# Fitting a helical minibinder to 5-hydroxyisourate hydrolase

A site that mixes nonpolar side chains, charged groups and exposed backbone poses a chemical problem: a binder must cover the nonpolar surface while compensating polar groups for the water they lose. The strands and loops of the target, 5-hydroxyisourate hydrolase, presented such a site to a 64-residue helical minibinder. All structures and binding effects described here were computed, not measured.

Target sequence: MTLSTHVLDTMHGAPATGVKIRLLHGNLPLFEGATDDDGRCPGLKELVLHNGVYRLEFQVAAYFRHRGVDLPDPPFLDVVSIDFGISGDGHYHVPLLVSPFAYSTYRGS

Starting binder: SPRELLVGLFEDVAKLDPTRREAARNMARALKLMLKEVSPDDDPEISAAAKALISEYDEIVANQ

Co-folded model of the target and the binder:
């Protein structure tokens, strides 16, 4: 199975460029990278994943601070984590719509 | 519901912006980018919600 994500900054109405991402299986980091100019992480798609439980971590506070947003200390959202399961063949898409104070993900393939 | 989740994101951004017009503009832009990536058959509910909300937010921008 393969995995992709897409990070969209709802505060600025744009792709979220340079968001640091980590993929874990249990406590084992499988991938580390960052989103590109389109808010995507192409290196993530190169992984071949088996059935199991995974976590995507998105360093959201660092991104907004780099964009010049003045966030509280500690920030309301710092690292956004999404736990998900892979239980079938094909492609999984786990996107993130994010602002400094809210996020959403939705079903993709 | 997918509509309720997307509306929640908008309302949180609107609290940060002194005008709902700019929040609506930015949210519509983000939803338009999301729709470029949604497969037509994979998530019809979120696609429909996003299209409806884009129309509503563009109307807010146009009317003020």
């Amino acid at each position: 199975m393969t995995l992709s994500t897409h990070v969209l900054d709802t505060m600025h109405g744009a792709p979220a460029t340079g968001v640091k991402i980590r993929l874990l299986h249990g406590n084992l980091p499988l991938f580390e990278g960052a989103t590109d100019d389109d808010g995507r992480c192409p290196g993530l798609k190169e992984l071949v994943l088996h059935n199991g439980v995974y976590r995507l971590e998105f360093q959201v506070a660092a991104y907004f601070r780099h964009r010049g947003v003045d966030l509280p200390d500690p920030p309301f959202l710092d690292v956004v984590s999404i736990d998900f399961g892979i239980s079938g063949d094909g492609h999984y898409h786990v996107p993130l719509l994010v602002s400094p104070f809210a996020y959403s993900t939705y079903r993709g393939s | 519901s997918p509509r309720e989740l997307l509306v929640g994101l908008f309302e949180d951004v609107a609290k940060l912006d002194p005008t709902r017009r700019e929040a609506a503009r930015n949210m519509a832009r983000a939803l338009k980018l999301m729709l470029k990536e949604v497969s037509p058959d994979d998530d019809p509910e979120i696609s429909a919600a996003a299209k409806a909300l884009i129309s509503e937010y563009d109307e807010i921008v146009a009317n003020q």

Each design introduced replacements into the baseline, the best binder up to that point, and was compared with it.

## The binder's loops and helix 2

Design 1, D17Y, probably underperformed the starting binder in silico. Binder D17, in the loop after helix 1, had no consistent partner on the target. The tyrosine variant could not be placed reliably, so contacts offered no explanation.

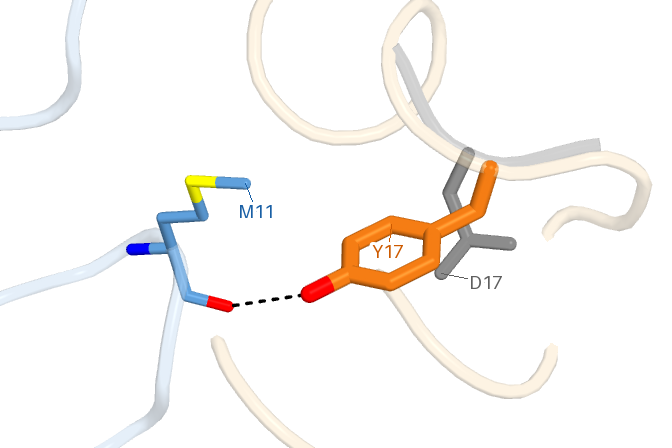
D17Y is shown near target M11, with the old side chain gray, the new one orange and the target blue. Dashes in these pictures mark polar contacts in a single prediction; some don't hold up in repeat predictions, and the text doesn't count them.

Design 2, L5E+E37D+D43N, was predicted to improve binding greatly and became the baseline. On helix 1, E5 hydrogen-bonded to target S104, which leucine had only grazed. On helix 2, the shorter D37 kept the salt bridge to target R40, hydrogen-bonded to H6, rested against H93 and bonded through its backbone to S109. In the loop before helix 3, N43 hydrogen-bonded to the backbone of target R107, plausibly because an amide can donate a hydrogen bond whereas a carboxylate cannot. The individual contributions were not separated.

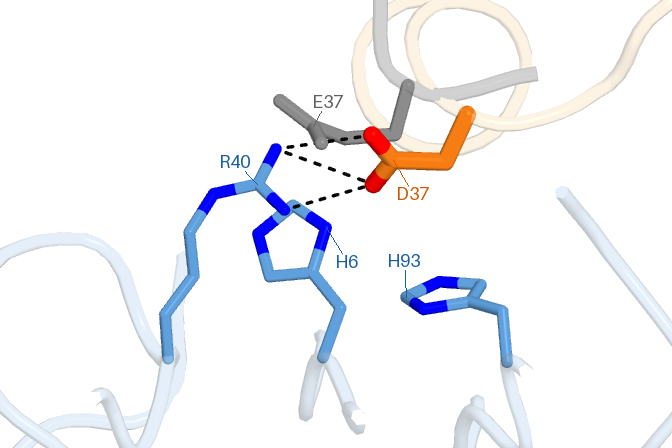
E37D is shown with target H6, R40 and H93.

Design 3, A30P, was strongly disfavored by the calculation. Binder A30 had lain against target T10, and the variant had no dependable placement. Proline lacks a backbone amide hydrogen and probably disrupted helix 2.

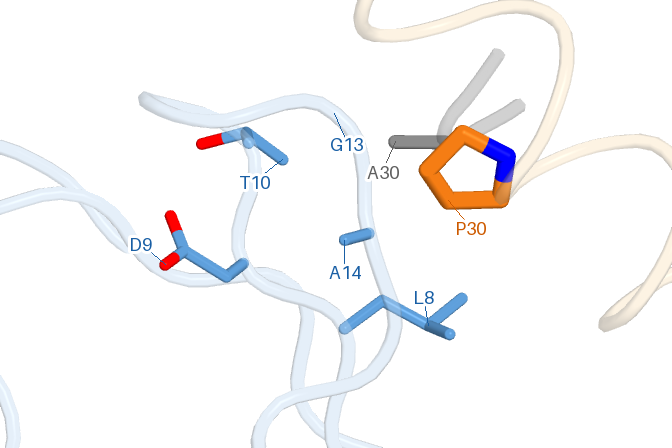
A30P is shown with target L8, D9, T10, G13 and A14.

## Helix 1 and the polar patch

Design 4, D12E+N43D, underperformed by a wide margin in silico. The longer acid at position 12 shifted its contact from target F101 to A102, while D43 lost the hydrogen bond to the backbone of target R107. That loss was a plausible cause, although either replacement could have contributed.

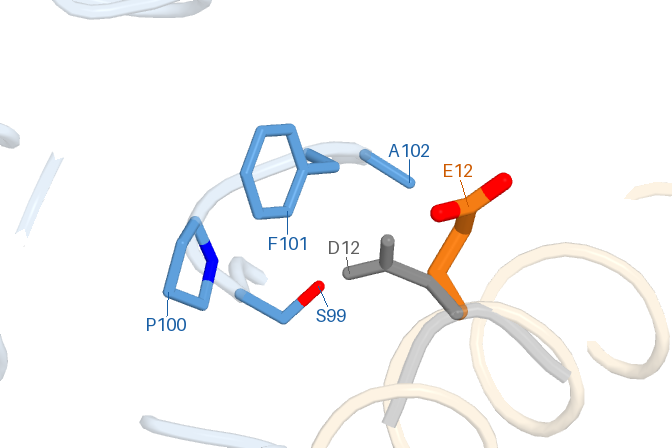
D12E is shown with target S99, P100, F101 and A102.

Design 5, V13I+M34A, was predicted to impair binding severely. On helix 1, I13 met target T10 and S99 instead of M11. On helix 2, alanine largely gave up methionine's contacts with target L97 and Y106. Binder L9 also parted from target Y103, and the penalty could not be assigned to a single change.

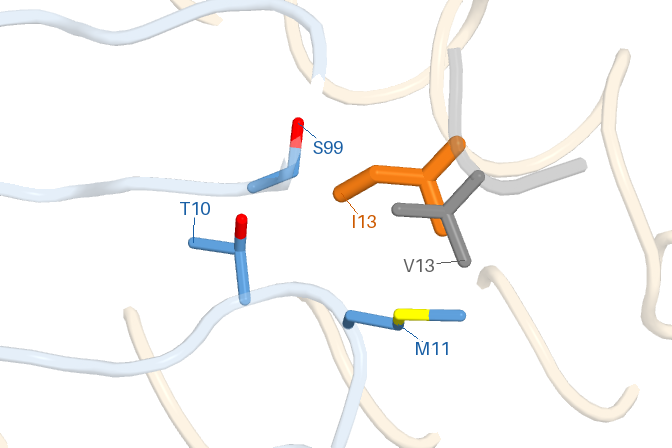
V13I is shown with target T10, M11 and S99.

Design 6, V13L, was disfavored by the calculation. Leucine retained target M11 and added T10, while binder L9 reached target S104. The added contacts did not explain the result; perhaps the larger side chain fitted less comfortably than valine.

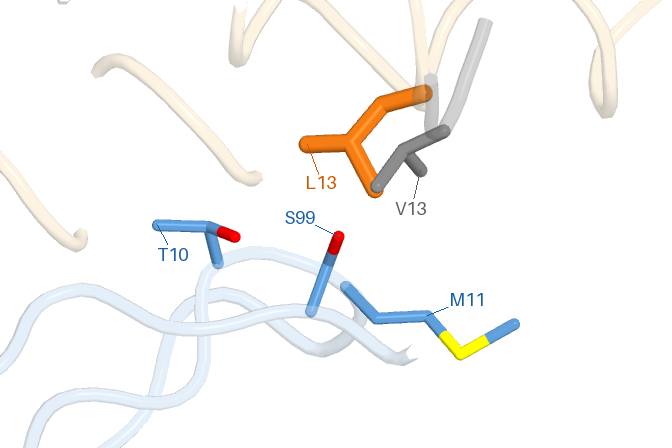
V13L is shown with target T10, M11 and S99.

Design 7, R29H+D37Y, markedly underperformed in silico. In the baseline, R29 on helix 2 had lain over target G13, and D37 had engaged the polar patch around target H6 and R40. The variant's binding mode was too uncertain to show what survived.

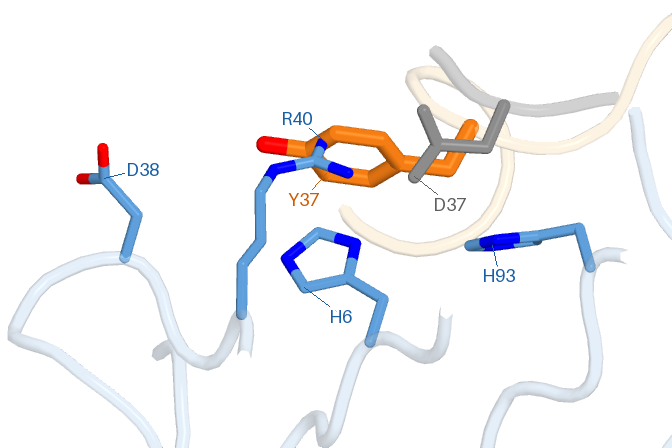
D37Y is shown with target H6, D38, R40 and H93, with the variant overlaid on the earlier design's pose.

Design 8, D37Y alone, was also strongly disfavored by the calculation. Tyrosine leaned on target H6 and R40 and hydrogen-bonded to the latter, but lost the salt bridge, the H93 contact and the bonds to H6 and S109. This replacement thus sufficed for a large penalty, suggesting that the patch suited a compact carboxylate.

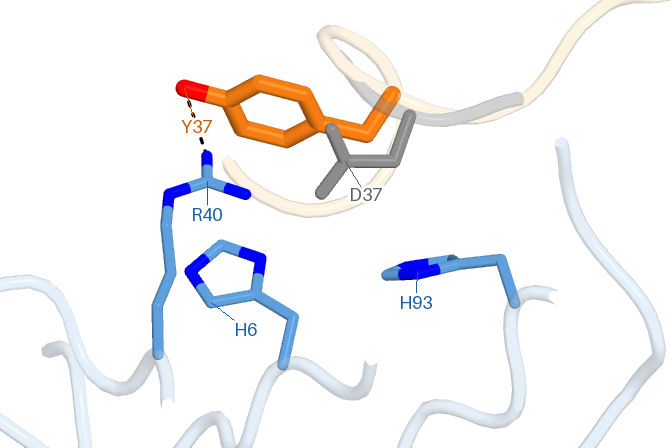
D37Y is shown with target H6, R40 and H93.

## Around the target's M11 loop and Y106

Design 9, D12E+D17Y, outperformed the baseline in silico and replaced it. E12 again contacted target A102 in place of F101, and Y17 hydrogen-bonded to the backbone of target M11, apparently spanning a gap too wide for aspartate. Binder V13 gained target T10, and binder L16 gained target M11 and P100. Both replacements had appeared in rejected designs, so their value seemed to depend on the surrounding sequence.

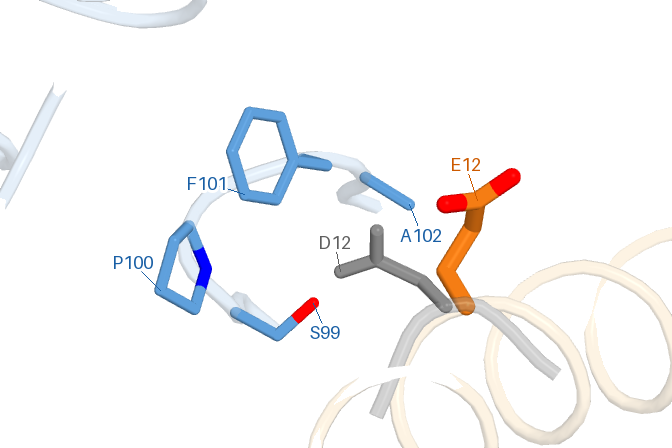
D12E is shown with target S99, P100, F101 and A102.

Design 10, N26L, was predicted to impair binding. On helix 2, leucine stayed against target H12 and G13 but lost M11, including asparagine's hydrogen bond to its backbone. Binder E12 gained target F101 and binder R29 bonded to the backbone of target G13, apparently without making up for the missing amide.

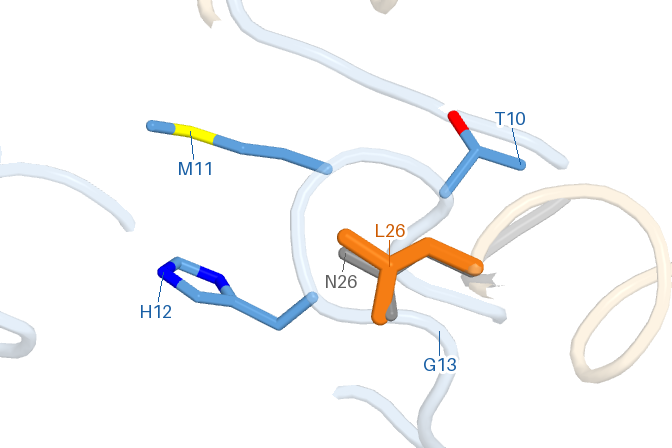
N26L is shown with target T10, M11, H12 and G13.

Design 11, I46V, left predicted binding essentially unchanged and was not carried forward. Either side chain on helix 3 rested against target Y106, suggesting that isoleucine's extra carbon mattered little.

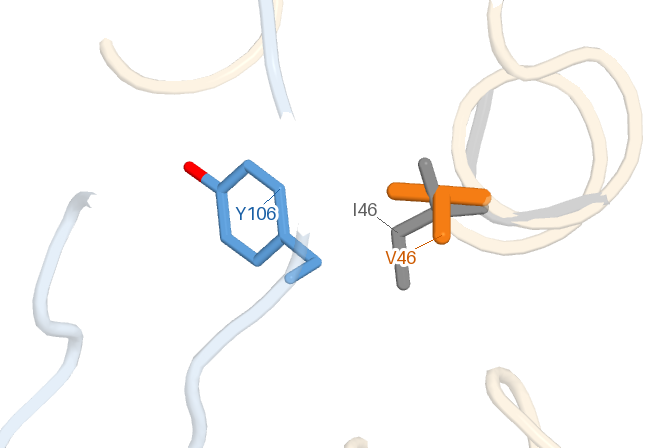
I46V is shown with target Y106.

Design 12, A30T, roughly matched the baseline in silico and was not retained. Threonine kept alanine's contact with target T10 and extended to L8 and L97. There seemed to be room for it, although its lower helix propensity may have offset the added packing.

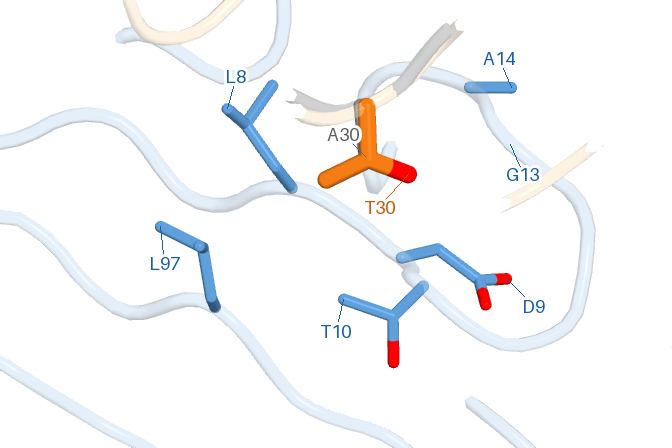
A30T is shown with target L8, D9, T10, G13, A14 and L97.

## The strand face around target L97 and its borders

Design 13, L9R+M27Y+L33I, was heavily disfavored by the calculation. In the baseline, L9 on helix 1 had covered target T10, L97 and A102. On helix 2, M27 had met target T10, and L33 had met target L8, A14 and P15. No reliable complex emerged for the variant. Burying arginine's charge could have been costly, but the other replacements also reshaped the binding face.

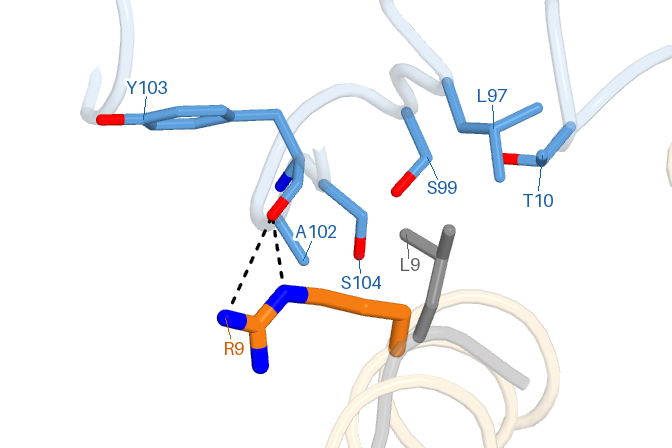
L9R is shown with target T10, L97, S99, A102, Y103 and S104.

Design 14, E12G+N43D, underperformed in silico. Glycine gave up target A102 and may have loosened helix 1. Aspartate again lost the bond to target R107, and the backbone of binder S39 lost its hydrogen bond to target S109. Together with design 4, this pointed toward a preference for N43 without isolating it.

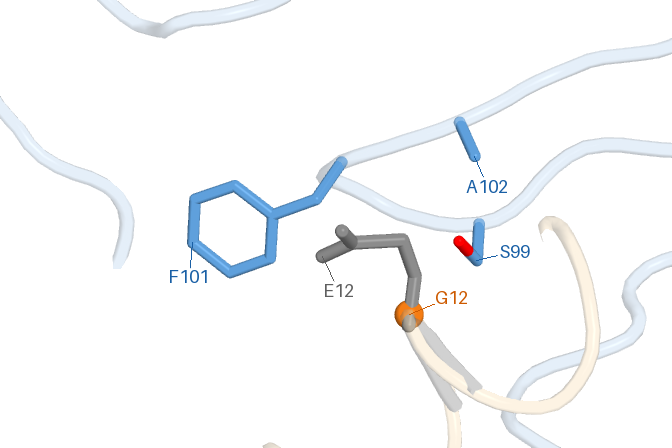
E12G is shown with target S99, F101 and A102.

Design 15, L9F, was predicted to impair binding greatly. Phenylalanine kept leucine's partners and spread onto target V98, S99, Y103 and S104, while binder V13 lost target M11. The ring may have been too bulky, touching more surface at the expense of its neighbors' fit.

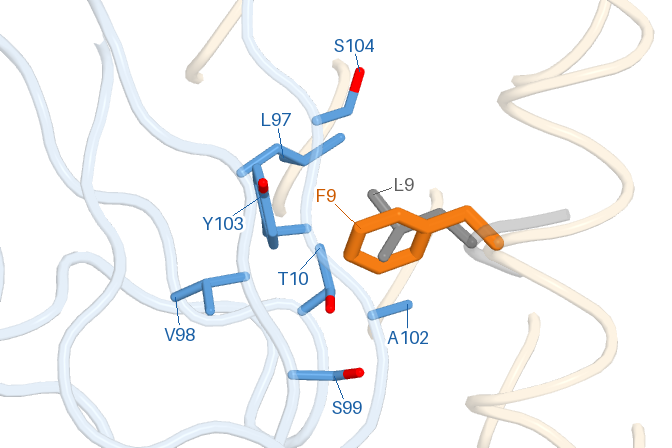
L9F is shown with target T10, L97, V98, S99, A102, Y103 and S104.

Design 16, L9E+Y17P+N43S, underperformed badly in silico. Its position on the target was unresolved, leaving only chemical inference. Glutamate brought charge to leucine's largely nonpolar site, proline could not reproduce tyrosine's bond to target M11, and serine may have been too short to reach target R107.

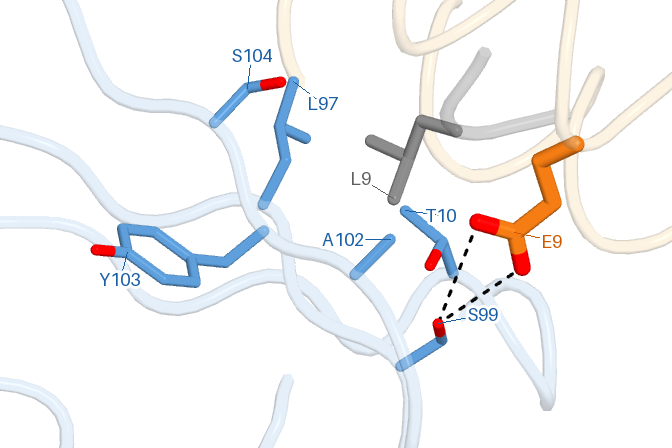
L9E is shown with target T10, L97, S99, A102, Y103 and S104.

Design 17, M34A, was favored by the calculation and became the baseline. Methionine on helix 2 had pressed against target L97 and Y106, whereas alanine only brushed these and L8. Contacts alone did not explain the gain; alanine may have relieved crowding or steadied the helix. The result suggested that design 5 had suffered from V13I, from the pairing or from its different baseline.

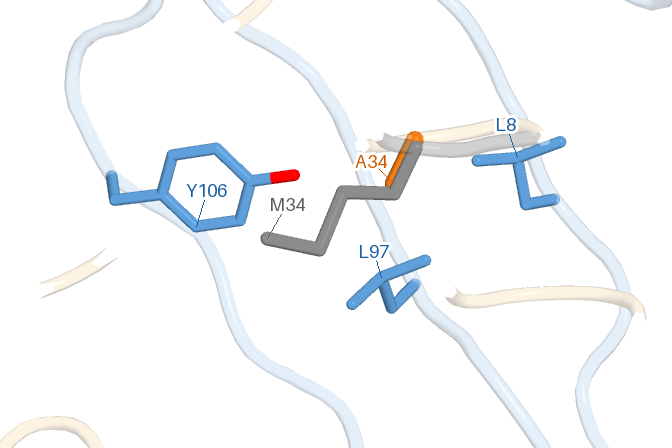
M34A is shown with target L8, L97 and Y106.

## The whole interface

Design 17 was the best overall. It carried L5E+D12E+D17Y+M34A+E37D+D43N and far outperformed the starting binder in silico.

Final binder: SPREELVGLFEEVAKLYPTRREAARNMARALKLALKDVSPDDNPEISAAAKALISEYDEIVANQ

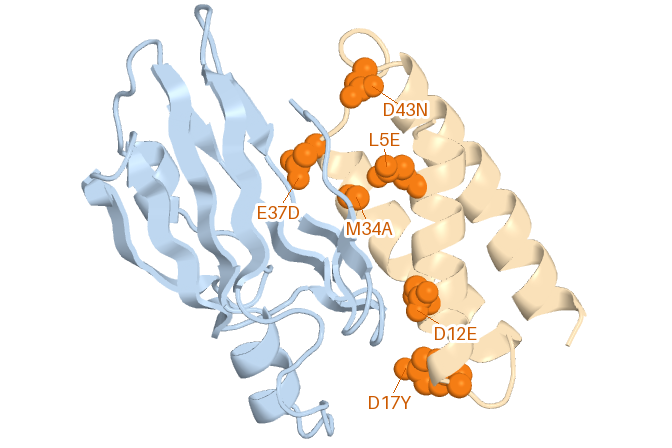
The final complex is shown with the target pale blue, the binder pale orange and the side chains that differ from the start as orange spheres.

The predictions favored a nonpolar center of moderate bulk. Binder L9 and V13 covered the region around target T10 and L97, flanked by L16, M27 and L33, while binder V38 and I46 met target Y106. Alanine was preferred to methionine at binder position 34, position 30 accepted alanine or threonine, and position 46 accepted isoleucine or valine.

Around that center, the calculation favored polar groups of suitable reach: a short acid at binder position 37 for target H6 and R40, and asparagine at 26 for the backbone of target M11. Binder N43 and Y17 also bonded to the target's backbone, although they, like E5 and E12, were favored only in combinations. The predictions argued against larger side chains at 9 and 13, leucine at 26, proline at 30 and tyrosine at 37, and less directly against charge at 9 or aspartate at 43. Close fit and well-placed hydrogen bonds were better guides to predicted binding than the extent of contact.